# Side-chain mutations in a minibinder against XisI

A tryptophan sits at the start of a loop on the XisI protein from the Terrabacteria group, with acidic residues on either side and a stretch of strands alongside. This is the site covered by the first and third helices of an 84-residue minibinder.

Target sequence: MDRLKHHRKIIKEVLTEYHQLNEKSGSTTESALAFGEVHEQYLLLLMGWHKDERIKSVIIHIRLKDEKIWIEEDWTEDGVATDLLHKGIAREEIVLAFHPPHVRQYTEFAFA

Starting binder sequence: SREEVLANFFLVEQAFNRLAELAETADEEDKKVFEPIRDFFNYLEERVKNASESDPEGLAEARRLLGELMSMIRALWRNILRKQ

Predicted complex (target, then binder):
């Protein structure tokens, strides 16, 4: 129980930090946090315009599932998993869900 | 969708530009690794420019390739920073 609460806290901290960095950049794009704790979905969204092109996407999508942190989407240059490790989350608790299952076995993270 | 691919490209482009700046002062080994990353970025820039909603398979492939490029950028980025 405390472990799940700890994971939620860390996930929110990491996403909030990325949101704050994006808002400081002076970009024509904006980001927004969306924390759906009922279903354990944690999102950083990107929206705006760049050179008259619509920009709308998910930068980060994390969910808590089966006692682990599943990274479903990650378009950060450092990699969200790295930030989680620096905050004390064990490698065995992280799944790189944006990789197909047959690739995950070659990472240093959990398969499932 | 083309909208999502453009957003993915925008984020990859930002990461690539920061990597390019970092690579200017990297050792020769890392500069050699940067060259195929730059070539891949240039290829994907052209591909994304020509992407169309009428070709959903092409959009999906472009998105997949952008993900691969981002992974390569991360790996080199980490390697350069680790040496500092």
């Amino acid at each position: 129980m405390d472990r799940l609460k700890h994971h939620r806290k860390i996930i929110k901290e990491v996403l909030t930090e990325y949101h704050q960095l994006n808002e400081k950049s002076g970009s024509t794009t904006e980001s927004a946090l969306a924390f759906g704790e009922v279903h354990e979905q944690y999102l950083l969204l990107l929206m705006g315009w760049h050179k008259d092109e619509r920009i709308k996407s998910v930068i980060i999508h994390i969910r808590l599932k089966d006692e682990k942190i599943w990274i479903e989407e990650d378009w950060t240059e450092d990699g969200v998993a790295t930030d989680l490790l620096h905050k004390g989350i064990a490698r065995e608790e992280i799944v790189l869900a944006f990789h197909p299952p047959h690739v995950r076995q070659y990472t240093e993270f959990a398969f499932a | 969708s083309r909208e999502e691919v453009l957003a993915n490209f925008f984020l990859v482009e930002q990461a690539f530009n920061r990597l390019a700046e970092l690579a200017e002062t990297a050792d020769e080994e890392d500069k050699k690794v940067f060259e195929p990353i730059r070539d891949f970025f240039n290829y994907l820039e052209e591909r994304v420019k020509n992407a169309s909603e009428s070709d959903p398979e092409g959009l999906a492939e472009a998105r997949r390739l952008l993900g691969e490029l981002m992974s390569m950028i991360r790996a080199l980025w980490r390697n350069i920073l680790r040496k500092q």

All structures and effects described here are predictions from a structural model, plausible but untested by experiment.

In the starting complex, that tryptophan, target Trp75, is surrounded by binder Asn8, Leu11, Val12, Leu66 and Met70. Helix 1 also runs across the target's strands, while arginines on helix 3 pair with target Glu73 and Asp74. Each design below is one mutation of the baseline, meaning the best design so far, and is compared with it.

## L6F

Entry for L6F; relative to the baseline, predicted binding is essentially unchanged. Binder Leu6, on helix 1, rests against target Glu53. Phenylalanine keeps that contact and also reaches target Ile55, but the added nonpolar contact brings no evident benefit. Leu6 stays.

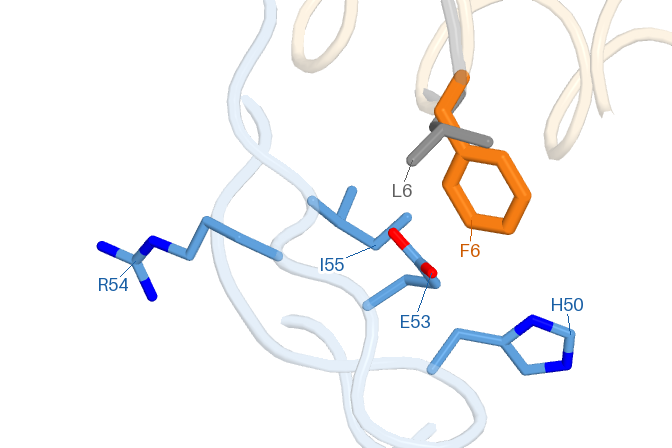
L6F, with the old side chain in gray, the new one in orange, and target His50, Glu53, Arg54 and Ile55 in blue. Throughout, dashed lines are the polar contacts of just the one model drawn; the text counts only contacts that most of the models share.

## A7I

With A7I, the modelled complex seems more loosely bound. Binder Ala7 lies against target Ser57, where helix 1 crosses a strand. The isoleucine variant has no reliable placement, so its contacts cannot be read, though a branched side chain may be too bulky here. Ala7 is retained.

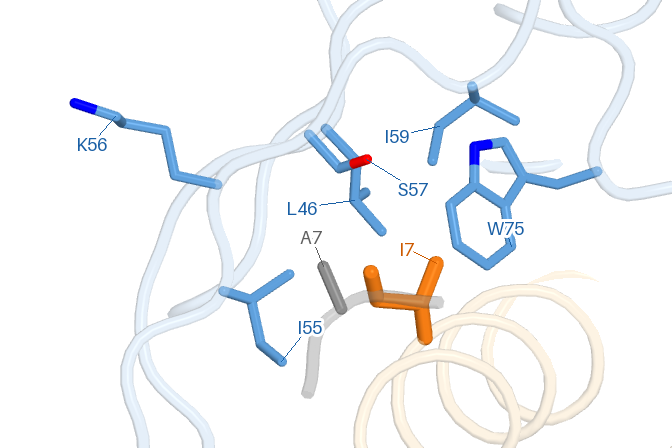
A7I beside target Ile55, Lys56, Ser57 and Ile59.

## M70L

Predicted binding verdict, M70L in the binder: greatly improved. Met70, on helix 3, touches target Trp75 and Thr76, whereas leucine touches only Trp75. Elsewhere, binder Phe10 gains target Leu46 and Ile55, and binder Leu11 gains target Ile59. Binder Ala7 and Arg74 lose their contacts with target Ser57 and Glu77, respectively.

Leucine may fit the tryptophan in a way that lets helix 1 settle onto the nonpolar strand residues. M70L becomes the baseline.

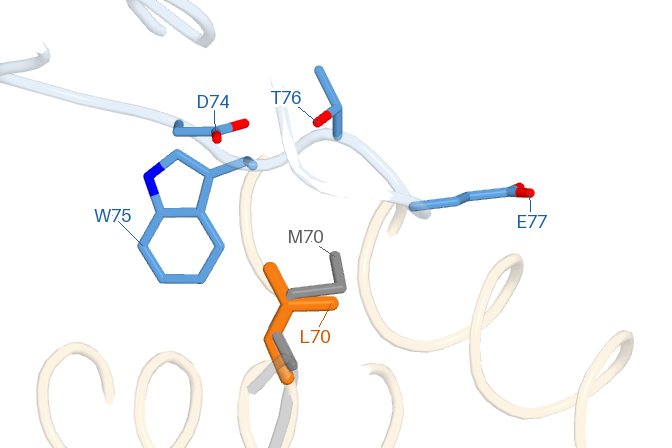
M70L with target Asp74, Trp75, Thr76 and Glu77.

## R18Y

Entry for R18Y; against the new baseline, computed binding deteriorates sharply. Binder Arg18, on helix 1, forms salt bridges with target Glu77 and Asp78, while tyrosine finds no lasting partner. A new salt bridge from binder Arg78 to target Asp78 does not compensate. Losing this position's polar link to the acidic loop is the likely cost, and the mutation is dropped.

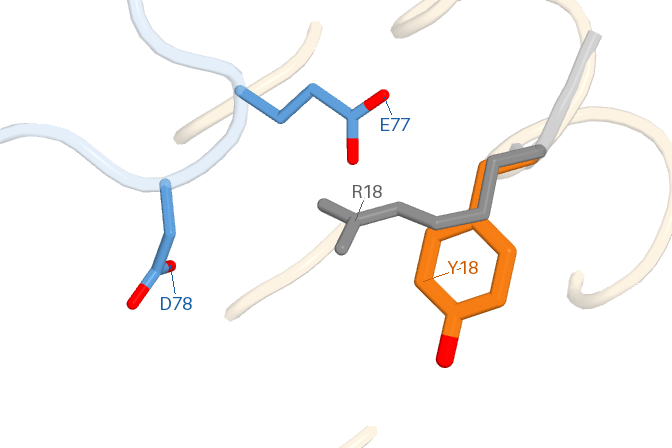
R18Y near target Glu77 and Asp78.

## A7S

With A7S, the complex is predicted to be far more loosely bound. In this baseline, binder Ala7 touches target Ile55. Serine keeps that contact, adds target Ser57 and hydrogen-bonds to the backbone of target Lys56. Binder Asn8 gains a hydrogen bond to target Ser57, while binder Arg18 loses its salt bridge to target Asp78.

These contacts do not readily explain so large a drop. Taken with A7I, it suggests a tight spot that tolerates neither extra bulk nor a hydroxyl stripped of its water. Alanine stays.

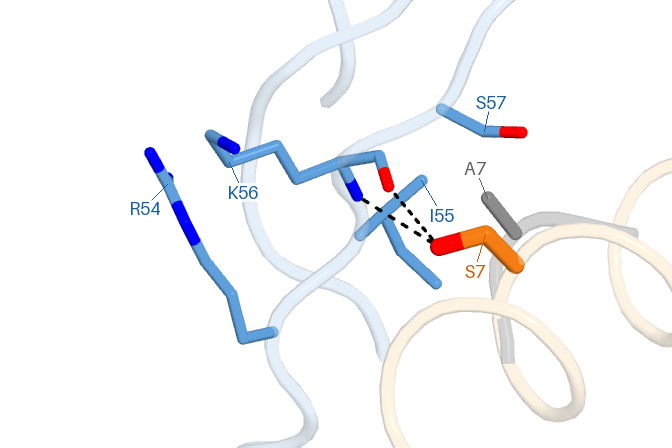
A7S alongside target Arg54, Ile55, Lys56 and Ser57.

## R74S

Computed binding verdict, R74S in the binder: much worse. Arg74, on helix 3, forms a salt bridge with target Asp74, hydrogen-bonds to the backbone of target Asp74 and Thr76, and lies against target Asp78 and Gly79. Serine offers only a hydrogen bond to the backbone of target Glu77. Binder Arg18 and Arg78 also lose their links to target Asp78.

A short, neutral side chain apparently cannot replace a guanidinium group that serves both a carboxylate and backbone carbonyls. Arg74 is kept.

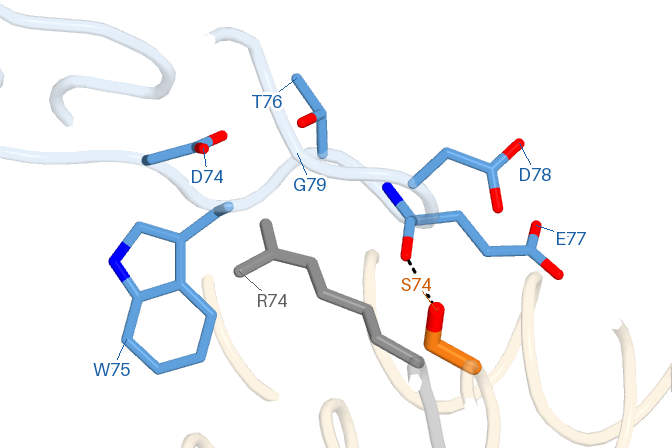
R74S and the target stretch from Asp74 to Gly79.

## L70I

Entry for L70I; relative to the baseline, predicted binding deteriorates greatly. Both isomers touch target Trp75, and the only lost contact is the salt bridge from binder Arg18 to target Asp78, which leaves the size of the effect unexplained. Since methionine also trails leucine, shape probably matters more here than hydrophobicity alone. Isoleucine branches next to the backbone and may meet the ring differently. Leu70 remains.

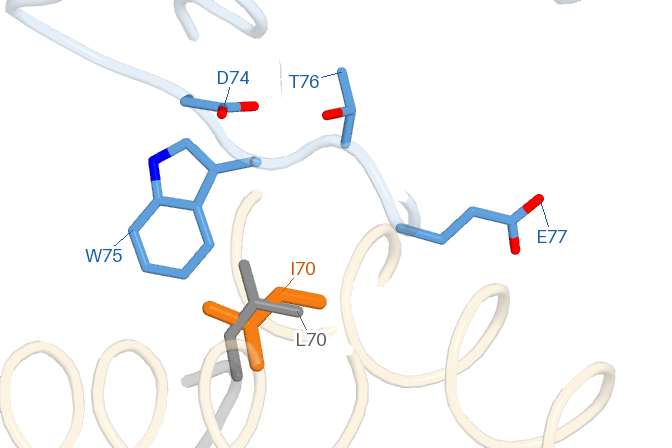
L70I next to target Trp75 and its neighbours Asp74, Thr76 and Glu77.

## R74A

With R74A, the modelled complex seems much more loosely bound. The variant cannot be positioned on the target with any certainty, so there are no new contacts to compare. A methyl group cannot supply the arginine's salt bridge to target Asp74 or its hydrogen bonds to the target backbone, which plausibly accounts for the loss. The baseline stands.

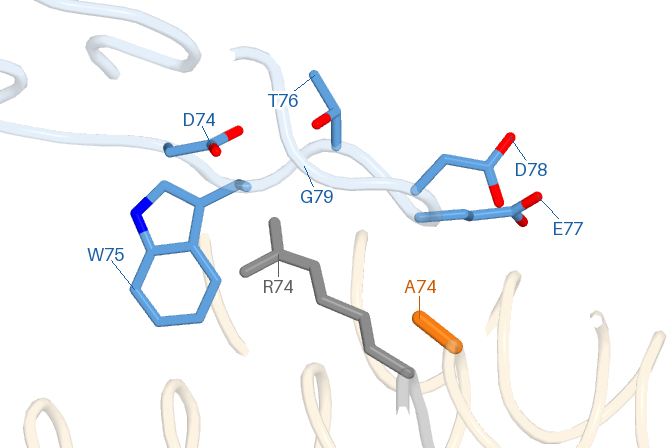
R74A with target Asp74, Thr76, Asp78 and Gly79.

## E3Y

Predicted binding verdict, E3Y in the binder: steady. Glu3, early in helix 1, leans on target Arg54 and shares a backbone-to-backbone hydrogen bond with target Lys56. Tyrosine touches both residues but lacks that bond. Binder Ala7 gains contact with target Lys56 and binder Asn8 bonds to target Ser57, while binder Phe10 loses target Leu46. Gains and losses may cancel, and Glu3 stays.

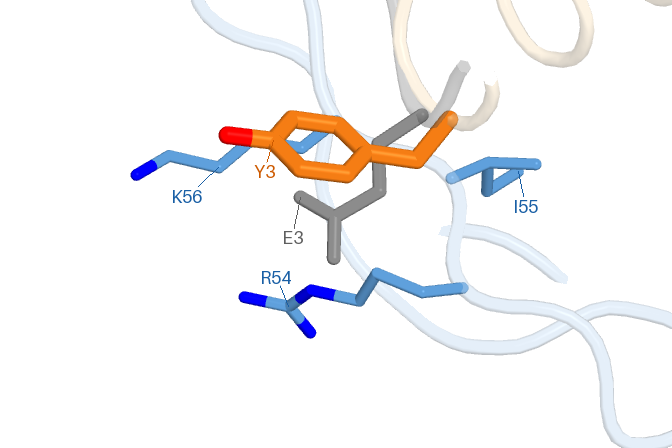
E3Y beside target Arg54, Ile55 and Lys56.

## N8Y

Entry for N8Y; compared with the baseline, expected binding falls steeply. Binder Asn8, on helix 1, sits against target Trp75. No trustworthy arrangement of the complex emerges with tyrosine, so any explanation is tentative, but a large, rigid ring may not fit among the side chains already gathered around the tryptophan. The mutation is set aside.

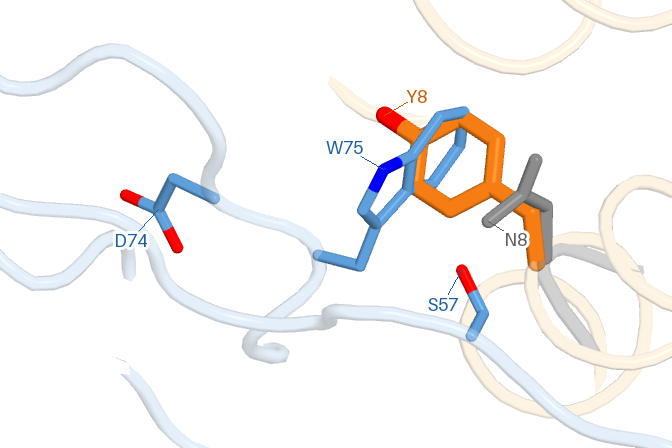
N8Y laid onto the earlier design's pose, with target Ser57, Asp74 and Trp75.

## R78E

With R78E, the computed complex seems about as tightly bound. Binder Arg78, on helix 3, hydrogen-bonds to the backbone of target Asp78, and glutamate makes no persistent contact. That even a charge reversal is tolerated suggests this position contributes little. The baseline keeps Arg78.

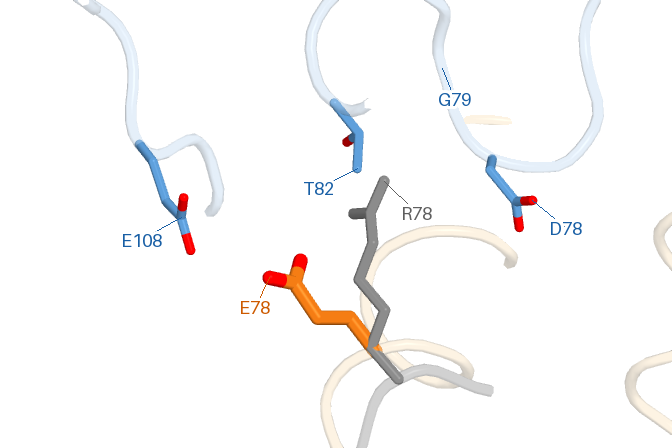
R78E with target Asp78, Gly79, Thr82 and Glu108.

## F10M

Modelled binding verdict, F10M in the binder: improved. Phe10, on helix 1, covers target Thr29, Leu46, His50 and Ile55 on the strands. Methionine keeps all but Leu46, so the contacts alone do not explain the gain. A flexible nonpolar chain may follow this surface more comfortably than a flat ring. F10M joins M70L in the baseline.

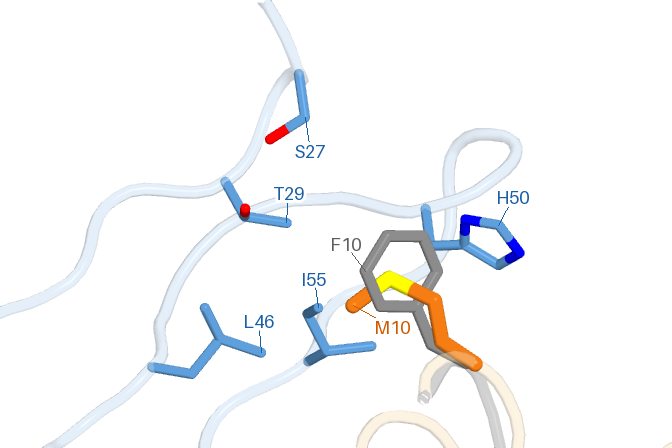
F10M among target Thr29, Leu46, His50 and Ile55.

## W77K

Entry for W77K; relative to the baseline, predicted binding improves. Binder Trp77, on helix 3, donates a hydrogen bond to target Asp78. Lysine instead forms salt bridges with target Glu77 and Asp78, although binder Arg78 loses its bond to the latter's backbone. A flexible, positive side chain appears to suit this acidic loop better than a neutral ring system. W77K is carried forward.

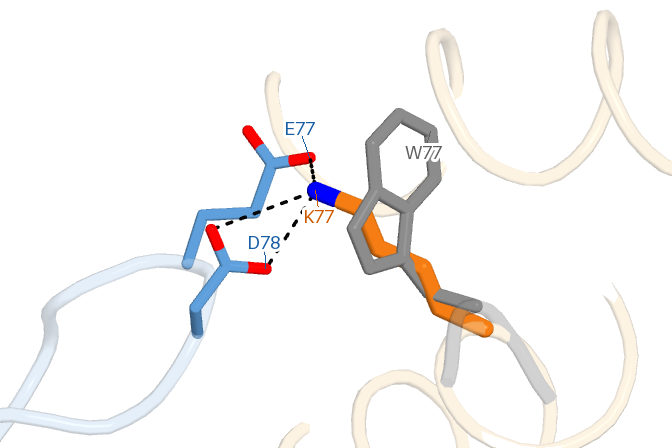
Binder W77K facing target Glu77 and Asp78.

## E3I

With E3I, the modelled complex seems more loosely bound. Binder Glu3 now touches target Arg54 and Ile55 and has its backbone hydrogen bond to target Lys56. Isoleucine touches all of these but loses the bond. Tyrosine loses it too without penalty, so the bond is an incomplete explanation. Isoleucine's branching may sit less well at the start of the helix. Glu3 is retained.

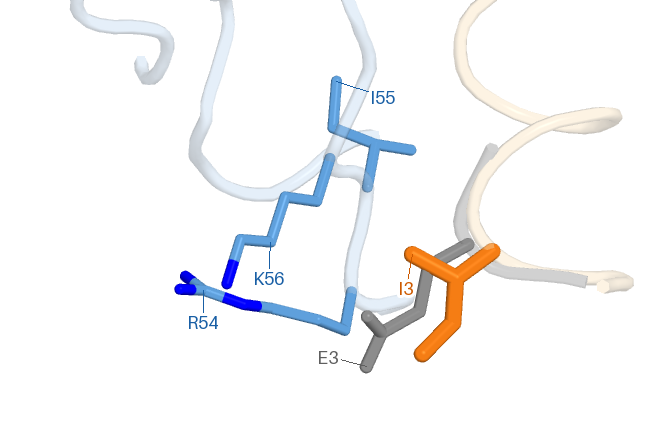
E3I alongside target Arg54, Ile55 and Lys56.

## L6R

Computed binding verdict, L6R in the binder: steady. Arginine preserves the leucine's contact with target Glu53, adds a salt bridge to it, and hydrogen-bonds to the backbone of target Arg54. Binder Arg2, however, loses its own salt bridge to that glutamate. One arginine seems simply to take over from another, and Leu6 stays.

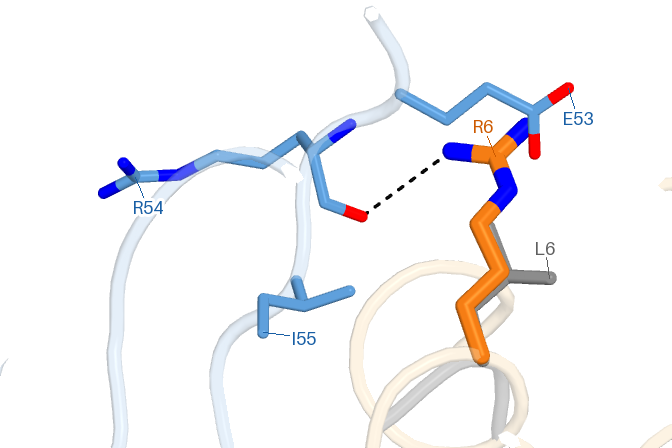
L6R near target Glu53, Arg54 and Ile55.

## R74N

Entry for R74N; against the baseline, predicted binding deteriorates. Asparagine hydrogen-bonds to the backbone of target Glu77 and Asp78 and touches the latter, while binder Lys77 settles against target Glu77. The arginine's bonds to target Asp74 and Thr76 are gone, including the salt bridge. As with serine and alanine, the replacement probably lacks the necessary reach and charge. Arg74 remains.

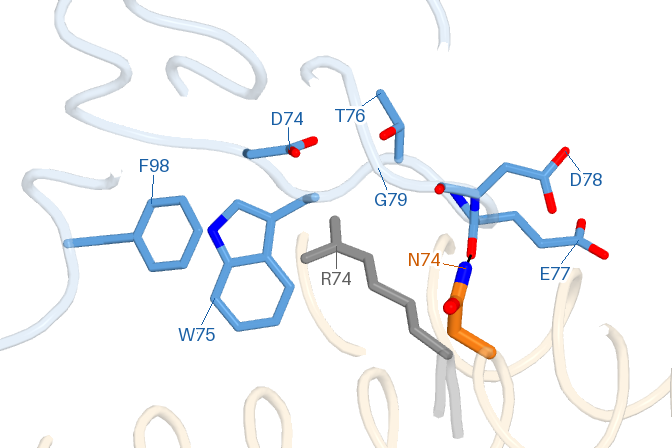
R74N with target Asp74 through Gly79 and Phe98.

## N8M

With N8M, the complex is predicted to be about as tightly bound. Methionine keeps the contact with target Trp75 but gives up the asparagine's hydrogen bond to target Ser57, and binder Arg63 no longer touches the tryptophan. The hydrogen bond therefore looks dispensable, which points to rigid bulk as the likelier trouble with tyrosine. The baseline keeps Asn8.

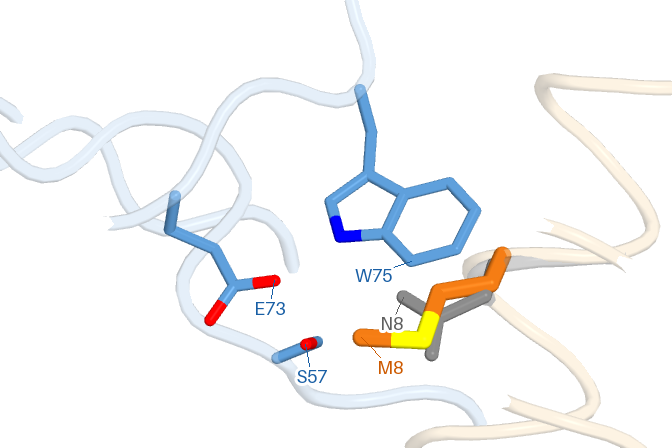
N8M beside target Ser57, Glu73 and Trp75.

## R18H

Predicted binding verdict, R18H in the binder: steady. Histidine stays against target Glu77 and replaces the arginine's salt bridge with a hydrogen bond, while binder Arg74 gains a bond to the same glutamate's backbone. Unlike tyrosine, histidine preserves a polar link to the loop, which may be enough. This baseline also has binder Lys77 pairing with the loop, so the two substitutions are not strictly comparable. Arg18 stays.

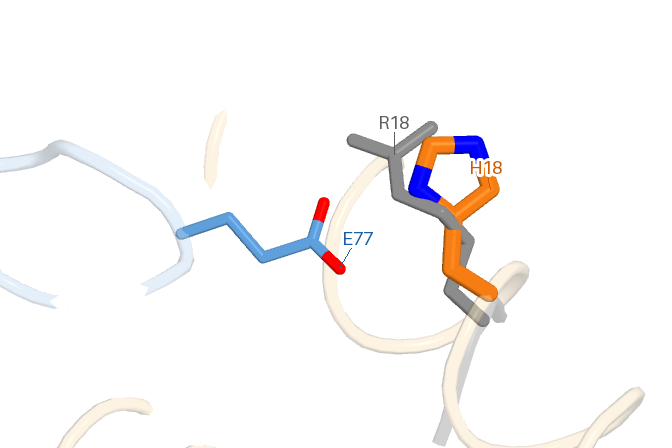
R18H next to target Glu77.

## M70L, F10M and W77K together

The best design overall carries M70L, F10M and W77K. It is predicted to bind far better than the starting design, and its interface is modelled with confidence.

Final binder sequence: SREEVLANFMLVEQAFNRLAELAETADEEDKKVFEPIRDFFNYLEERVKNASESDPEGLAEARRLLGELLSMIRALKRNILRKQ

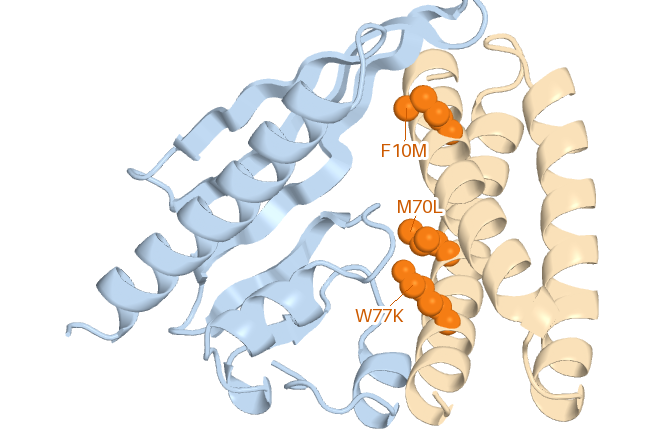
The whole final complex, with the target in pale blue, the binder in pale orange, and the side chains that differ from the start as orange spheres.

## What the predictions favor against XisI

The predictions favor a closely fitted, mostly nonpolar surround for target Trp75, supplied by binder Asn8, Val12, Arg63, Leu66 and Leu70. At position 70, leucine does far better than methionine or isoleucine. Position 8 accepts asparagine or flexible methionine, but tyrosine is strongly disfavored.

Along the acidic stretch, they favor long, positive side chains that donate hydrogen bonds. Binder Arg74 engages target Asp74 and the nearby backbone, and every shorter, neutral replacement tried lowers predicted binding. Lysine is preferred to tryptophan at binder position 77. Position 18 appears to need a polar link to target Glu77, which arginine or histidine provides and tyrosine does not.

Over the strands, the favored binder has methionine at position 10, Leu11 against target Leu46 and Ile59, and a small alanine at position 7, where both isoleucine and serine are best avoided. Binder positions 6 and 78 tolerate the changes tried, and position 3 accepts tyrosine but not isoleucine. Extra contacts at positions 3 and 6 bring no predicted gain, so the priorities are side-chain fit at the tryptophan and strands, and complementary charge at the acidic loop.